The target is the sporadic carbohydrate cluster protein of the LIC12192 family, from Rhodospirillales.

Target sequence: MPEAADRHGLRGYIGSRPYYGLRTPQHIQNLVIRNFCAKQGKTFLLSATEYAMNNCYMVLERIFDELPVLEGIVLYSLFMLPTERNRRAKLWGKLCMHGGVLYTAVEDYTVKTEDDIRRIETIWRLHETIPHCPKAVSRYE

Starting binder sequence: GRRRRTKEELEAAFDVVAEILDEYADRNPEAFREALRLLAELRDANRNGGSVSDDTLRERLSSLVDFIIKNIV

All structures and binding effects here are computed, and would need experiments to confirm them.

Ala13, in the binder's first helix, rests against the target's Thr129. If the Ala13Gly variant were made, would it lose grip on the target?

No, its grip is predicted to tighten. Gly13 only grazes Thr129, while binder Leu10 gains contact with target Pro131 and binder Ser62 leaves target Ile130. Removing the methyl group may let the helix settle more comfortably. This variant becomes the reference, the best design so far, on which the next step builds.

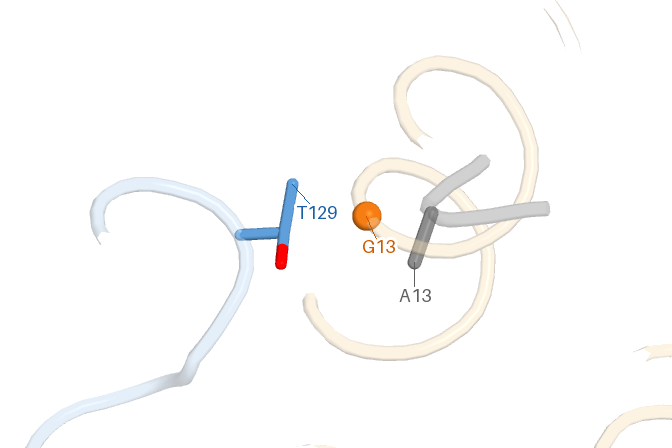
Ala13Gly beside target Thr129, with the old side chain gray, the new one orange and target residues blue. Throughout, dashed lines are the polar contacts of just the one model drawn; only those that persist from model to model count as bonds in the text.

Binder Glu19 forms a salt bridge with target Arg125, and Val73, at the binder's tip, touches target Arg119 and Thr122. Might Glu19Thr + Val73Ala be expected to bind more poorly?

Yes, poorer binding is expected, so the reference stays. Thr19 hardly reaches Arg125, and Ala73 moves to target Tyr109. Binder Ile72 picks up target Arg119 and Ile123, but the first helix loses contacts with target Thr122, Thr129 and Pro131. The binder seems to shift, though neither mutation can be blamed alone.

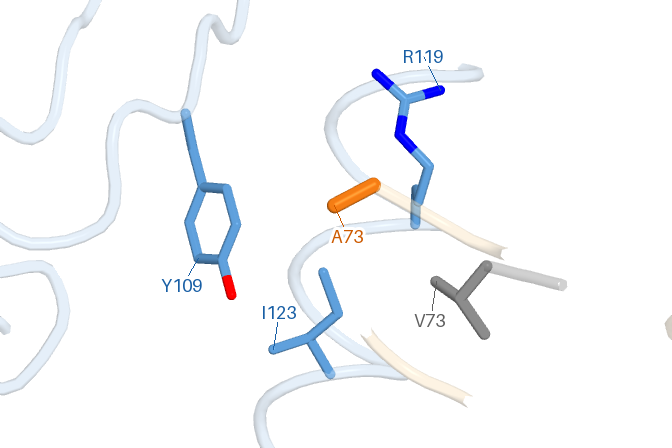
Val73Ala with target Tyr109, Arg119 and Ile123, the old binder overlaid on the new pose.

Binder Ile20 lies against target Thr122, Arg125 and Leu126, while Asp66, in the binder's third helix, brushes target His127. What is the verdict on Ile20Met + Asp66Asn?

Strongly detrimental, by prediction. Both new residues keep the same neighbors, yet binder Glu23 loses its salt bridge to Arg125 and binder Ile68 leaves Leu126. Flexible methionine may support this patch less well than branched isoleucine, although Asp66Asn could also contribute.

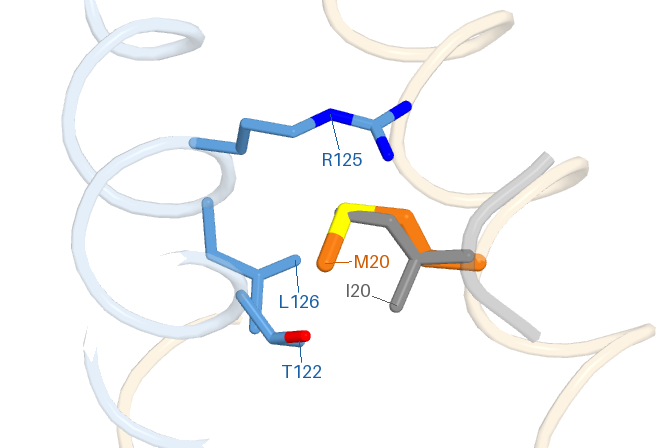
Ile20Met among target Thr122, Arg125 and Leu126.

Binder Glu19 pairs with target Arg125, and binder Arg58 touches target Ile130 and Pro131, hydrogen bonding to the proline's backbone. Before I order Glu19Met + Arg58Lys, does it hurt binding?

No, it is predicted to be essentially neutral, and the reference is kept. Met19 only skims Arg125, and Lys58 retains just the nonpolar contact with Pro131. The lost salt bridge and hydrogen bond appear dispensable, perhaps because water competes well for such polar groups.

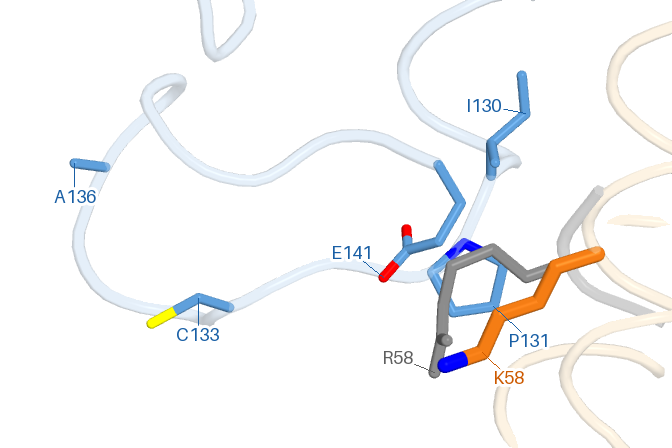
Arg58Lys near target Ile130, Pro131 and Cys133.

Binder Leu10 and Arg58 both meet target Pro131, and Arg58 also reaches Ile130. What does Leu10Lys + Arg58Leu do to affinity?

It leaves predicted affinity about the same and is not carried forward. Lys10 has no lasting contact with the target, but Leu58 still touches Pro131, and binder Arg5 joins it there. The proline ring seems content with various side chains that offer a stretch of carbon.

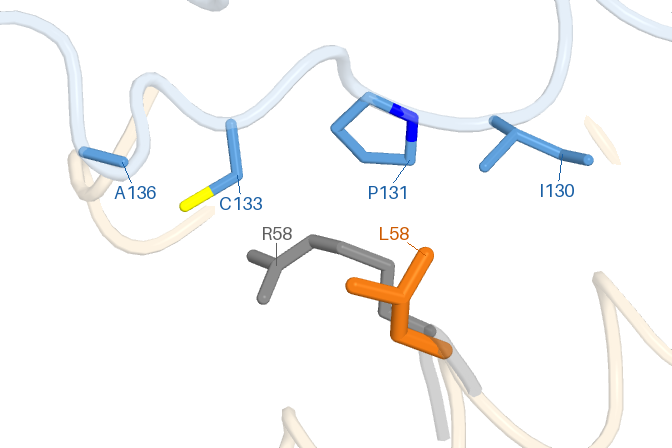
Arg58Leu near target Ile130, Pro131 and Cys133.

Binder Gly13 sits just off target Thr129, and binder Val65 nestles against target Leu126 and Ile130. Would the Gly13His + Val65Trp variant lose grip?

Yes, its predicted grip loosens greatly. No reliable bound arrangement emerges, so there are no new contacts to read. Both mutations put rings where small residues stood, and either could keep the binder's helices from approaching the target.

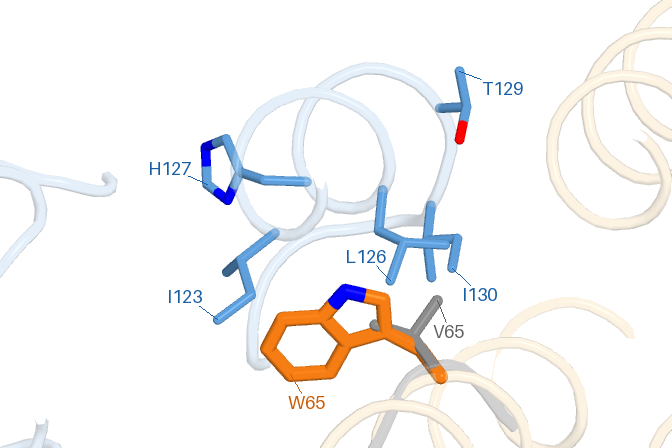
Val65Trp with target Leu126, Ile130 and their neighbors.

Binder Val73 leans on target Arg119 and Thr122. Might Val73Tyr be expected to bind more poorly?

Yes, much poorer binding is expected. Tyr73 keeps Thr122 but loses Arg119, and the hydrogen bond from binder Tyr24 to Thr122 disappears. The ring is probably too large for the space that valine fills.

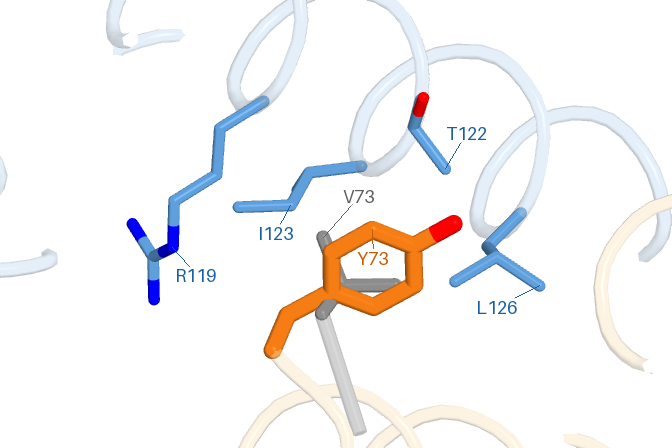
Val73Tyr with target Arg119, Thr122, Ile123 and Leu126.

Binder Tyr24 rests on target Thr122 and hydrogen bonds to it. How does Tyr24Gln fare?

It is neutral in the prediction, and the reference stands. Gln24 makes no persistent contact with the target, which suggests that the tyrosine contributes little. The loss of its hydrogen bond is therefore unlikely to explain the previous step by itself.

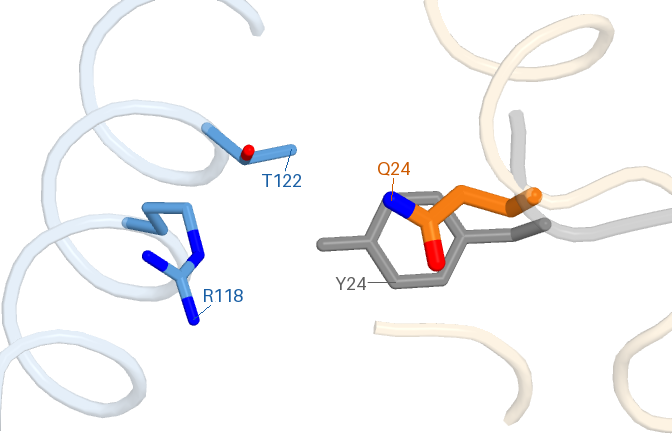
Tyr24Gln near target Arg118 and Thr122.

Binder Val17 touches target Thr129, and binder Asp66 is at the fringe of target His127. Before Val17Ser + Asp66His goes on the order sheet, does it hurt binding?

Yes, predicted binding suffers. Ser17 gives up Thr129 and only grazes target Leu126, while His66 makes faint contact with His127 and Ile130. Losing valine's nonpolar surface is a plausible cause, but the two mutations are not tested apart.

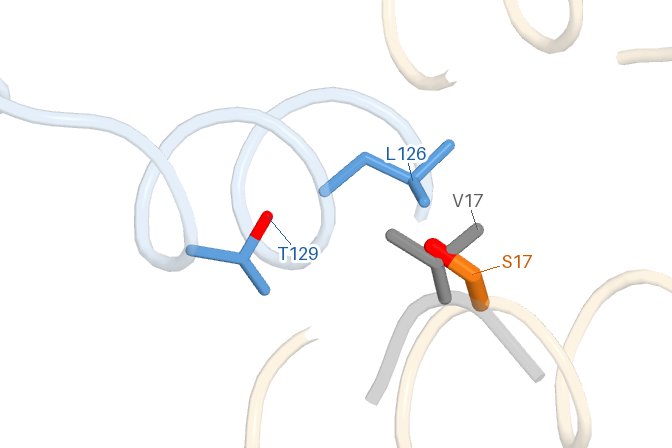
Val17Ser near target Leu126 and Thr129.

With binder Val73 lying against target Arg119 and Thr122, what does Val73Ile do to affinity?

Predicted affinity is essentially unchanged, so valine stays. Ile73 touches the same residues. Isoleucine shares valine's branched, nonpolar character, and its extra carbon apparently fits without adding anything useful.

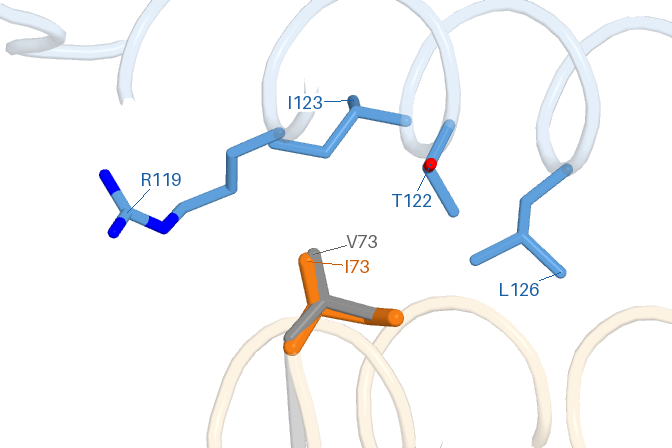
Val73Ile with target Arg119, Thr122, Ile123 and Leu126.

Binder Glu23 forms a salt bridge with target Arg125, and binder Ile69 contacts target Ile123 and His127. If Glu23Lys + Ile69Tyr were made, would its grip weaken?

Yes, severely according to the prediction, which finds no convincing way for the two proteins to sit together. Lysine would bring a positive charge toward an arginine, and tyrosine may crowd the space isoleucine occupied. Either could be enough.

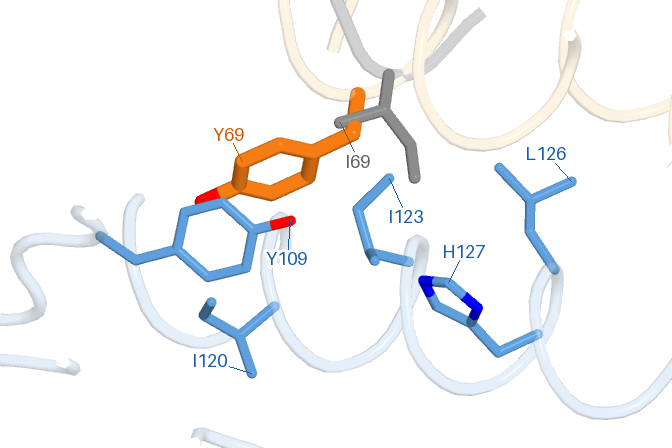
Ile69Tyr with target Ile123, Leu126, His127 and nearby residues.

Binder Val73 makes nonpolar contact with target Arg119 and Thr122. Should Val73Asp be expected to bind more poorly?

Yes, weaker binding is expected. Asp73 forms a salt bridge with Arg119, but it no longer rests on Thr122, and binder Leu61 loses target Thr129. The charge pair apparently cannot replace a snug nonpolar fit.

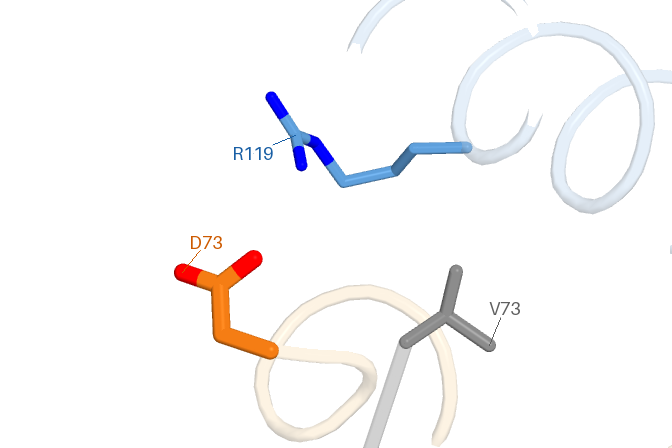
Val73Asp beside target Arg119, the old binder overlaid on the new pose.

Binder Val17 meets target Thr129, and binder Tyr24 touches and hydrogen bonds to target Thr122. What is the verdict on Val17Ile + Tyr24Trp?

Beneficial, by prediction, and this variant becomes the reference. Ile17 stays on Thr129, while Trp24 keeps the hydrogen bond to Thr122 and extends over target Arg118 and Arg119. Binder Glu23 gains a backbone hydrogen bond with Arg118, though binder Leu61 leaves Thr129. Tryptophan's broad ring suits arginine side chains and may explain the gain, but the isoleucine could share the credit.

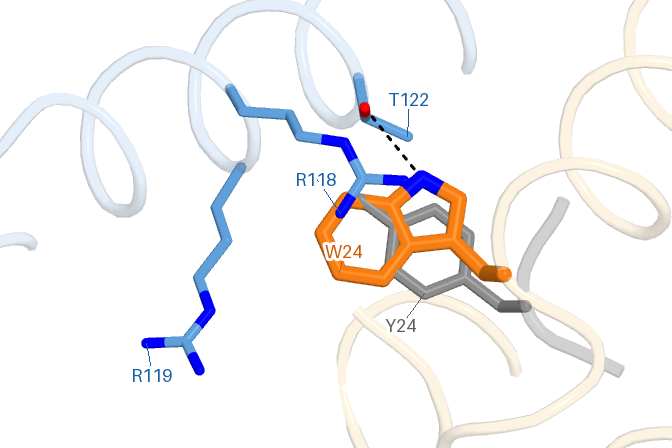
Tyr24Trp with target Arg118, Arg119 and Thr122.

Binder Gly13 makes only glancing contact with target Thr129. Before I order Gly13Gln, does it harm binding?

Yes, binding is predicted to suffer, even though Gln13 presses against Thr129 and hydrogen bonds to its backbone. Binder Ser62 regains target Ile130 and binder Leu10 loses target Pro131, reversing the exchange seen in the first step. A side chain here seems to nudge the binder into a less favorable position.

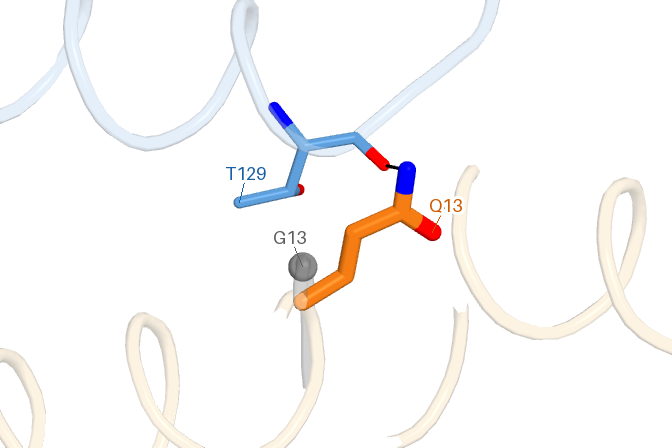
Gly13Gln beside target Thr129.

Binder Ile17 lies on target Thr129, while binder Glu23 has a salt bridge to target Arg125 and a backbone hydrogen bond with Arg118. What does Ile17His + Glu23Gln do to affinity?

It lowers predicted affinity. His17 hydrogen bonds to Thr129, and binder Arg5 reaches Thr129 and Pro131. However, Gln23 scarcely meets Arg125, binder Ile20 loses that arginine too, and binder Trp24 loses its hydrogen bond to Thr122. The new polar contacts seem not to repay these losses, whichever mutation causes them.

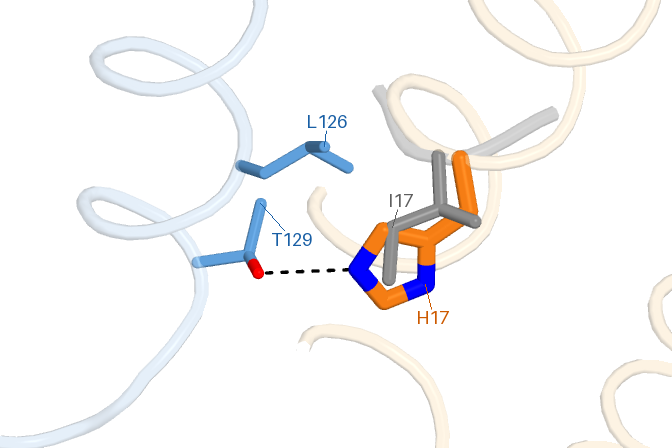
Ile17His near target Leu126 and Thr129.

Binder Glu19 pairs with target Arg125, and binder Ile20 sits among target Thr122, Arg125 and Leu126. Would Glu19Tyr + Ile20Tyr lose grip on the target?

Yes, its predicted grip loosens drastically, and no dependable complex is found. Since an earlier variant gave up the Glu19 salt bridge at little cost, crowding by Tyr20 is the likelier cause, though Tyr19 may add to it.

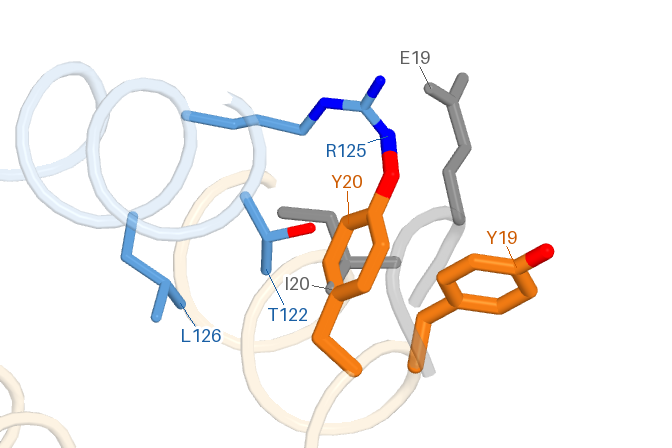
Glu19Tyr + Ile20Tyr with target Thr122, Arg125 and Leu126.

Arg3, near the start of the binder's first helix, has no regular contact with the target. Might Arg3Ala be expected to bind more poorly?

No, binding is expected to be similar, and the reference is retained. Ala3 also stays clear of the target, which probably explains why the mutation matters so little.

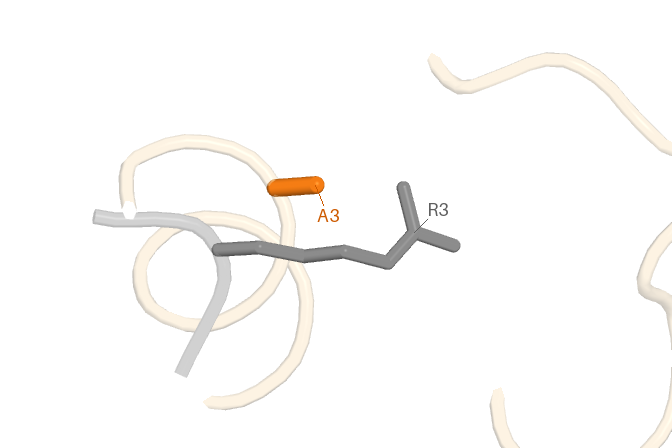
Arg3Ala, with no target residue near enough to be drawn.

The best design overall is the starting binder with Ala13Gly + Val17Ile + Tyr24Trp. It has a confidently modelled interface and is predicted to bind better than the start.

Final binder sequence: GRRRRTKEELEAGFDVIAEILDEWADRNPEAFREALRLLAELRDANRNGGSVSDDTLRERLSSLVDFIIKNIV

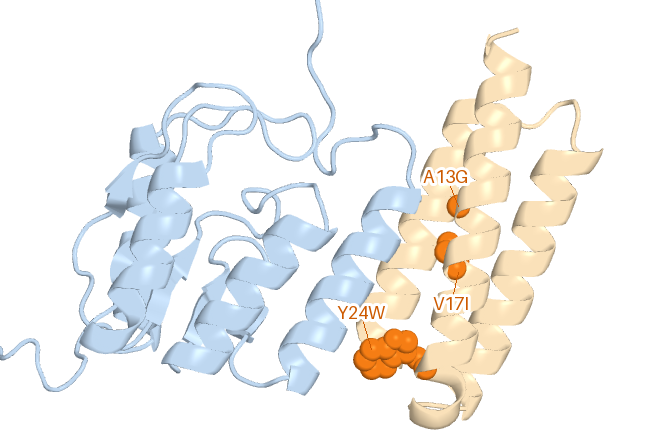
The final complex, with the target pale blue, the binder pale orange and side chains that differ from the start as orange spheres.

What, then, does this target want from a binder?

The predictions favor compact nonpolar side chains along the target helix from Arg118 to Thr129 and the loop just beyond it. Binder Ile20, Val65, Ile68 and Ile69 gather around target Leu126, while Val16 and Ile17 cover Thr129. Glycine does best of the residues tried at binder position 13, and position 73 suits valine or isoleucine. Bulk appears welcome at position 24, where tryptophan spans target Arg118, Arg119 and Thr122, although it was tested only together with Ile17. Binder Glu23 looks worth keeping opposite target Arg125, while positions 3, 10, 19 and 58 seem more tolerant.

The predictions argue against tyrosine or aspartate at binder position 73 and glutamine at 13. On the weaker evidence of paired mutations, they also disfavor rings at 13, 20, 65 and 69, methionine at 20, and polar residues at 17. A new hydrogen bond or salt bridge is no assurance of better predicted binding when it comes at the expense of the surrounding fit.